# Side-chain replacements in a nanobody designed against an ACT domain-containing protein

Target, an ACT domain-containing protein from Sphingomonadales: MTDRITIEYTPNEGATLRLLGLIERRGFRITAISMAEAAGGRHAALTLDLSARGGARALDTLGLQLRRLSDVQWVGAAPRAQLGRHLGEAA

Starting nanobody, numbered sequentially along the chain: QVQLQESGGGLVQAGGSLRLSCAASGGDFSKYVMGWFRQAPGKEREFVAASGRFGPNTYYADSVRGRFTISRDNAKNTVYLEMNSLKPEDTAVYYCAAGRRFYFLGTPGFEPEFWGQGTQVTVSS

Folding the sequences together gives this model.
């Protein structure tokens, strides 16, 4: 099973390699990569095709780990059920 | 300090269309993931759509997928929500929102830092 994910990030020194390394350490085999820069090199997007080597919920764990990276602004994946739930609230 | 102002709301018949706009000022618009939320009377505010900082990456709530389109124009500091095939259940105050990060891998997460004041959309049957 191949999953496609997109990641938008600030391409600081080492950021691209750090993202790829994290994905592989979580048990994904990367089967396709494309990367493009924008905004004069201040913004980058990766599109990755992945196959999981070890488990069905590895994508959930990957998502939690990507959330910890301050230079990552967008992570999208092939649709699982999208929930029409609150994502924010005004005080 | 980013300020957001929505426009384009109003009354429309079921099956009709509306386009909402949200103008941003007071900051670097291109740093933000932009989104739309809505709140119907007596209900909690719910996510509608989000757009990545520069481009084609978008995400929609299931209830609006295929009917609504989010887009942005960074040169004009503006995000749009084109709403088609409107239903009475789309009646709500629609809010523009800006945040630094959006995730839809595993548990979805978008936590806006700035909100607009809202624009009323009413869809009559």
């Amino acid at each position: 099973m191949t999953d496609r994910i997109t990641i938008e990030y600030t391409p600081n020194e080492g950021a691209t390699l750090r993202l790829l390394g994290l994905i592989e350490r979580r048990g994904f085999r990367i089967t396709a990569i494309s990367m493009a820069e924008a905004a004069g090199g201040r913004h980058a997007a990766l599109t990755l095709d992945l196959s999981a080597r070890g488990g069905a919920r590895a994508l959930d764990t990957l998502g939690l780990q990507l959330r910890r990276l301050s230079d990552v602004q967008w992570v999208g994946a092939a649709p699982r059920a999208q929930l029409g739930r609150h994502l924010g609230e005004a005080a | 300090q980013v300020q957001l102002q929505e426009s384009g709301g109003g009354l429309v018949q079921a099956g009709g269309s509306l386009r909402l706009s949200c103008a941003a000022s007071g900051g670097d618009f291109s740093k933000y993931v932009m989104g739309w939320f809505r709140q119907a009377p007596g209900k909690e505010r719910e996510f509608v759509a989000a757009s990545g900082r520069f481009g084609p990456n978008t995400y929609y709530a299931d209830s609006v997928r295929g009917r609504f389109t989010i887009s942005r124009d960074n040169a004009k500091n503006t995000v749009y929500l084109e709403m088609n095939s409107l239903k009475p259940e789309d009646t709500a105050v629609y809010y523009c929102a800006a945040g630094r990060r959006f995730y839809f891998l595993g548990t979805p997460g978008f936590e806006p830092e700035f909100w607009g004041q809202g624009t009323q959309v009413t869809v009559s049957s």

All structures and binding effects described here are model predictions, not experimental findings.

(1) With G106->S in CDR3, binding was expected to stay level with the running best, then the starting design. The glycine had only grazed target D60, whereas serine hydrogen-bonded to it and the pose shifted. The new bond brought no evident advantage, and the replacement was not kept.

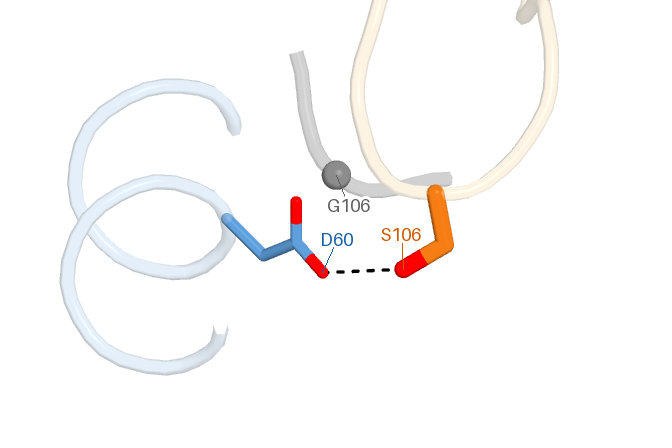
G106->S near target D60, with the old side chain in gray, the new one in orange and target residues in blue. Here and below, any dashes link polar atoms that lie close in one sampled model; the text counts only contacts that most of the models share.

(2) The G52->R form was predicted to perform far worse than the running best. This CDR2 glycine had been in faint contact with target E8 and W74, and arginine left the binder without a reliable pose. There was probably too little room for a long side chain.

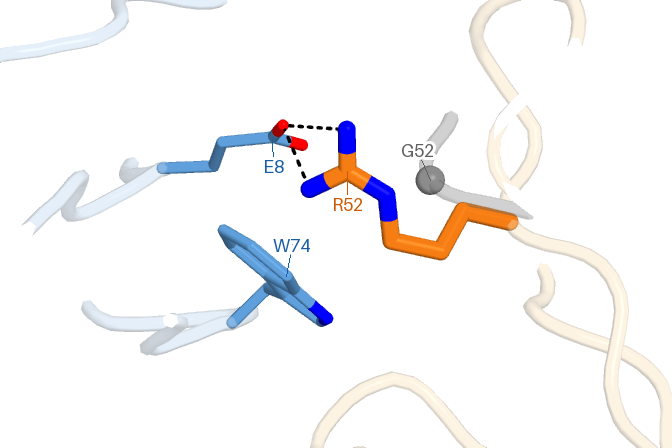
G52->R with target E8 and W74.

(3) With F102->L/F104->L/F110->P, all in CDR3, the candidate likely ranked far below the running best as a binder. F102 had packed on target W74 and paired its backbone with target Q73 and V75, F104 had also paired with V75, and F110 had made no stable contact. No dependable complex was obtained, and the loss could not be assigned to one replacement.

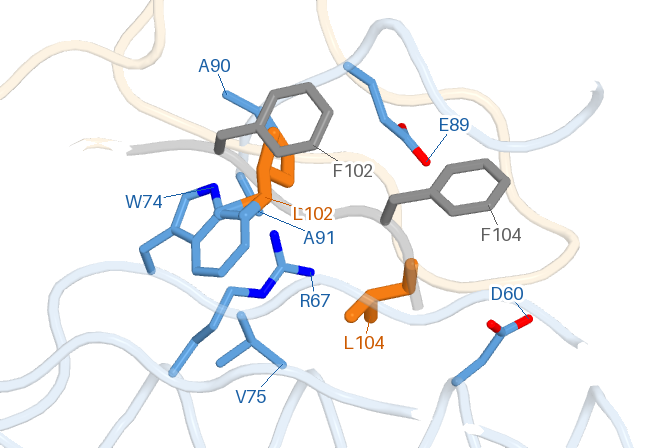
F102->L and F104->L with target residues including R67, W74 and V75.

(4) R101->L/Y103->R was predicted to reduce affinity sharply. In CDR3, R101 had hydrogen-bonded to the backbone of target R67 and L69, while Y103 had packed on target R67 and V75 and bonded to the V72 backbone. The candidate could not be placed with confidence. Leucine's lack of a side-chain donor, or a new positive charge beside target R67, may have been responsible.

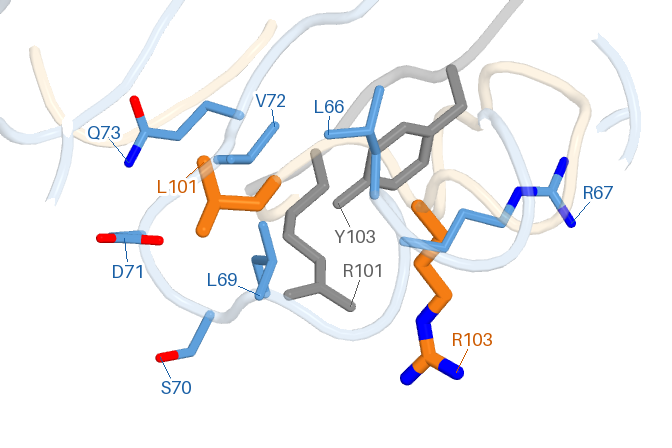
R101->L and Y103->R, laid onto the earlier design's pose, with target residues including R67, L69 and V72.

(5) The predicted effect of F104->G on binding was an improvement. The backbone pairing with target V75 survived removal of the ring, the pose shifted, and binder L105 gained packing on target A77. Glycine may have let CDR3 settle more closely along the target strand. This candidate became the running best.

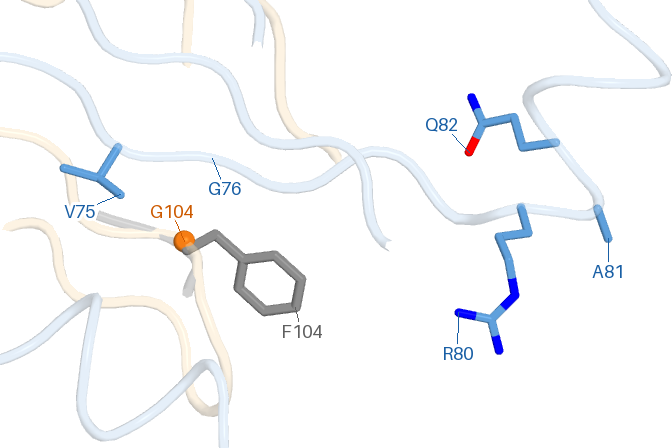
F104->G with target residues including V75 and G76.

(6) With F102->Y/L105->W, binding was expected to decrease relative to the running best. Tyrosine preserved the contacts of F102. Like L105, tryptophan packed on target I5, G63 and V75, but it traded A77 for packing and a backbone hydrogen bond at L59. Binder D28 and R53 also gained salt bridges to target R42 and E8, respectively. These contacts did not explain the decline, and the pair was dropped.

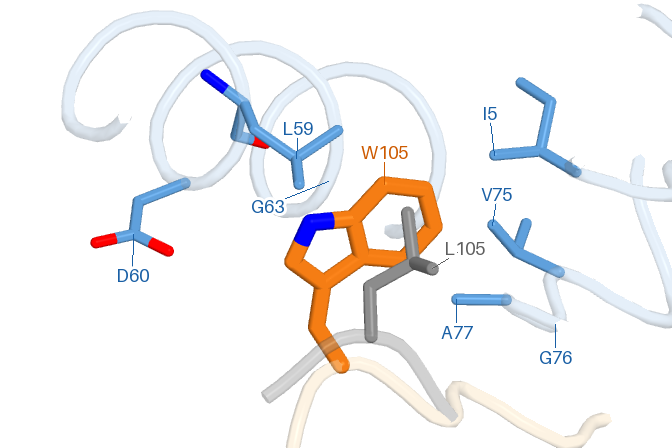
L105->W with target residues including I5, L59, G63, V75 and A77.

(7) The R101->K/G106->S/G109->E form was predicted to outperform the running best. Lysine bonded to the backbone of target V72 as well as R67 and L69, and serine bonded to target D60, previously held by the glycine backbone. E109 formed a salt bridge with target R67 from a CDR3 position that had lacked stable contacts. Binder Y103 also gained a hydrogen bond to target D60, and binder G104 paired with the target A77 backbone. Better polar complementarity was a plausible cause, although no single replacement could be credited. All three were carried forward.

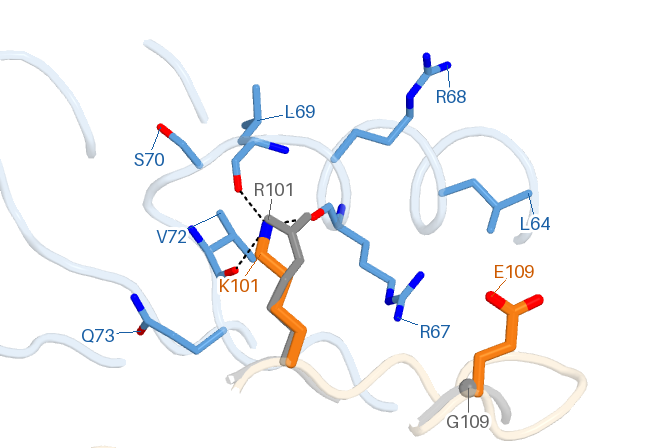
R101->K and G109->E with target residues including R67, L69 and V72.

(8) With N57->F in CDR2, the candidate likely ranked alongside the running best as a binder. Phenylalanine retained packing on target T6, E8 and W74 and added A45, but gave up the hydrogen bond to E8. The gain and loss may have cancelled, and N57 was retained.

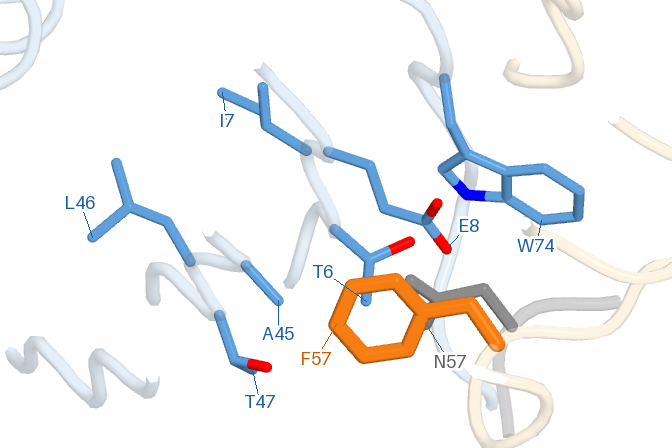
N57->F with target residues including T6, E8, A45 and W74.

(9) R53->G in CDR2 was predicted to be affinity-neutral. Packing on target H43 and Q73 and a hydrogen bond to Q73 disappeared, while the bond from this position's backbone to target E8 remained. The arginine side chain appeared to contribute little overall. The running best was unchanged.

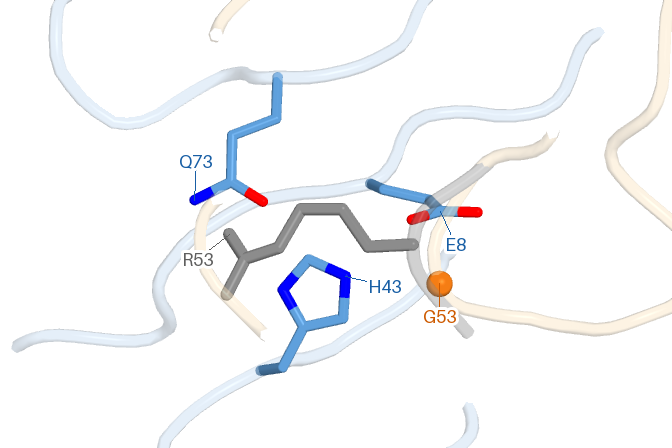
R53->G with target E8, H43 and Q73.

(10) The computed effect of K31->R/K101->R/E109->Q on binding was neutral. Position 31 in CDR1 made no lasting contact with either side chain. R101 kept only the backbone bond to target R67 and packed on target Q73, and Q109 exchanged the salt bridge with R67 for a hydrogen bond and packing. Binder Y103 lost its bonds to target D60. The salt bridge thus seemed dispensable, but the candidate was not adopted.

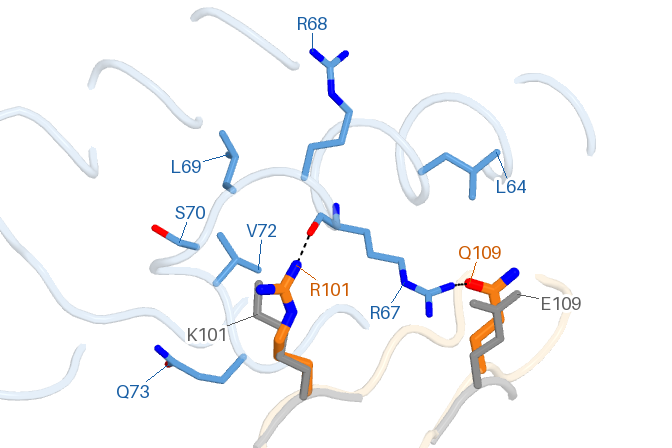
K101->R and E109->Q with target residues including R67, L69, V72 and Q73.

(11) With G52->L/F102->Y/G104->H, binding was expected to fall far below that of the running best. No reliable pose remained to support the backbone pairing of positions 102 and 104 with the target strand. Crowding at position 52 would be consistent with candidate 2, although the other two replacements could also have contributed.

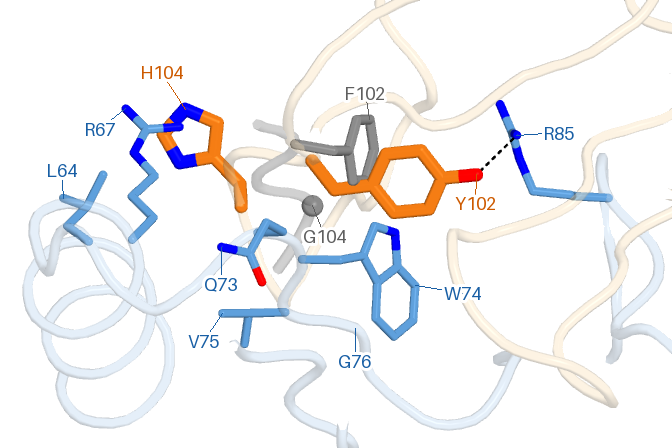
F102->Y and G104->H with target residues including Q73, W74, V75 and G76.

(12) The S51->H form was predicted to perform on a par with the running best. Serine and histidine both only brushed target W74, suggesting that this CDR2 side chain had little role at the interface. S51 was retained.

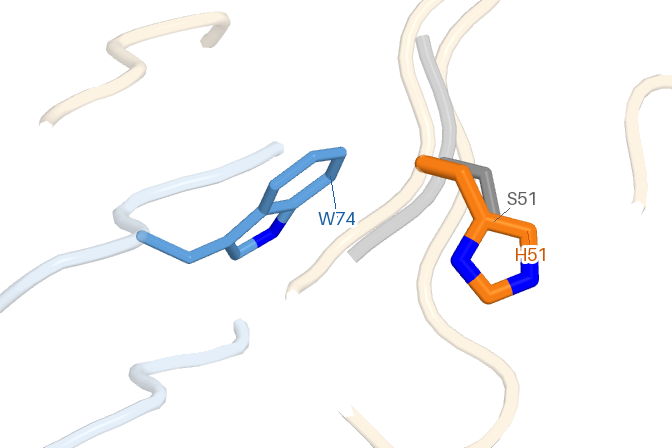
S51->H with target W74.

(13) With F102->A, the candidate likely ranked far below the running best as a binder. Alanine still paired with the backbone of target Q73 and V75 and touched W74. However, binder G104 lost its pairing with target A77 and binder L105 its packing on target L59, and new contacts elsewhere, including a salt bridge from binder E111 to target R67, did not compensate. The ring probably covered W74 and braced the loop in a way that a methyl group could not.

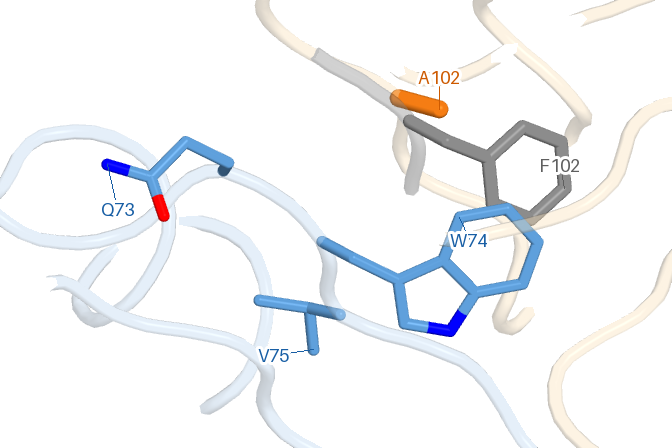
F102->A with target Q73, W74 and V75.

(14) Y59->R in CDR2 was predicted to leave affinity about the same. Tyrosine had packed on target W74, which arginine scarcely reached, and binder Y103 and G104 lost some contacts. The tolerance suggested that this ring was a secondary partner for W74. The running best stood.

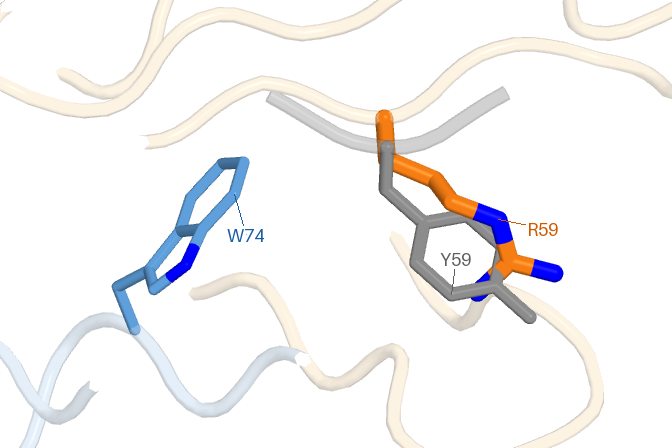
Y59->R with target W74.

(15) The predicted effect of K101->R/E111->D on binding was neutral. Arginine bonded to the backbone of target R67 and L69 but not V72, and packed on Q73. Neither acidic residue at CDR3 position 111 made a stable contact. Position 101 again appeared to accept either basic side chain, and the pair was not kept.

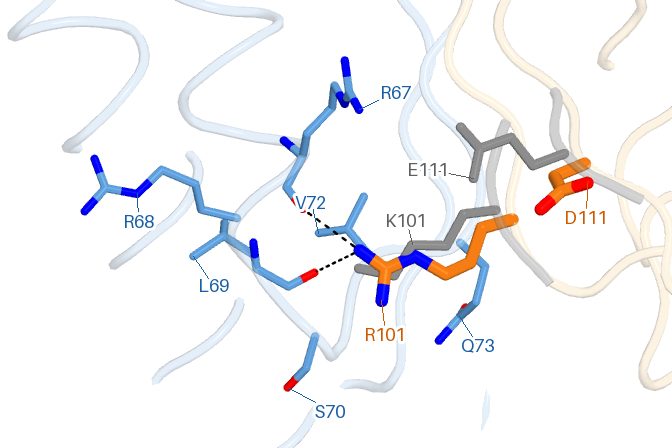
K101->R and E111->D with target residues including R67, L69, V72 and Q73.

(16) With P56->E/L105->G, binding was expected to increase relative to the running best. In CDR2, P56 had made no stable contact, whereas glutamate hydrogen-bonded to target H43 and packed on target E8 despite their like charges. Glycine gave up the leucine's packing on target I5, L59, V75, G76 and A77, while binder Y103 gained packing on target D60 and A77, and binder K101 on target R67. The smaller residue may have let the loop reseat, but the two effects were not separated. Both replacements were kept.

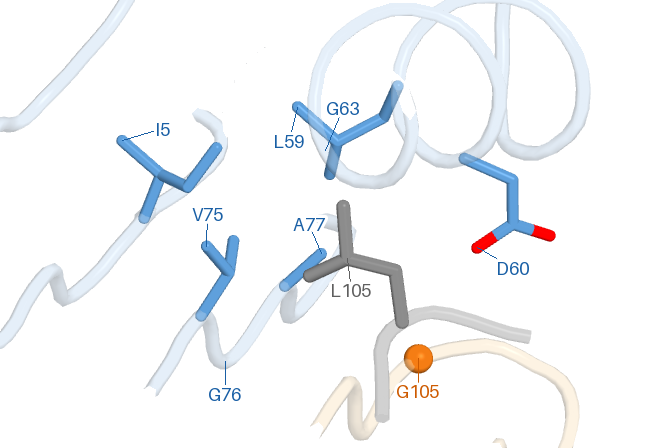
L105->G with target residues including I5, L59, D60, V75 and A77.

Candidate 16 was the best overall, carrying P56->E/R101->K/F104->G/L105->G/G106->S/G109->E. Its modelled interface was confident, and it was predicted to bind far better than the starting design.

Final sequence: QVQLQESGGGLVQAGGSLRLSCAASGGDFSKYVMGWFRQAPGKEREFVAASGRFGENTYYADSVRGRFTISRDNAKNTVYLEMNSLKPEDTAVYYCAAGRKFYGGSTPEFEPEFWGQGTQVTVSS

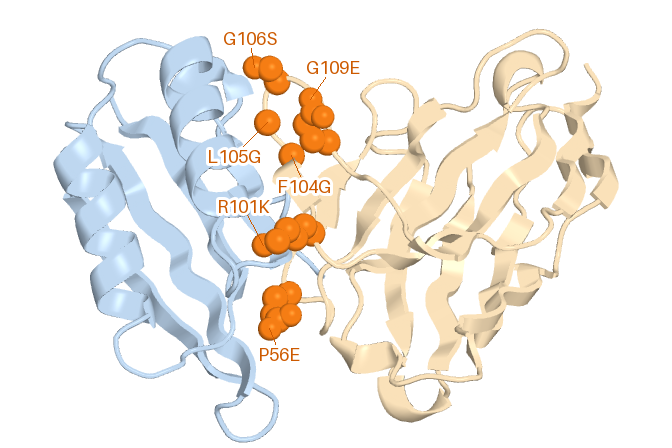
The final complex, with the target in pale blue, the binder in pale orange and side chains that differ from the start as orange spheres.

Overall, the predictions favored a CDR3 that paired through the backbone of positions 102 and 104 with target Q73, V75 and A77. Phenylalanine was favored at 102, packing on target W74 together with binder V33, A50, N57 and Y59, and glycine was preferred to phenylalanine at 104. Binder Y103 covered the target helix from D60 to R67, and either lysine or arginine at 101 supplied hydrogen bonds to the target backbone around R67. Binder E56, G105, S106 and E109 were favored only in combinations, and E109 ended up packing on target L64 without its earlier salt bridge. Binder positions 51, 53, 57 and 59 each tolerated the one replacement tried. The predictions argued against shrinking F102 and against bulk at G52 and, on the evidence of combined replacements only, against tryptophan at 105 or giving up the basic residue at 101 together with the ring at 103.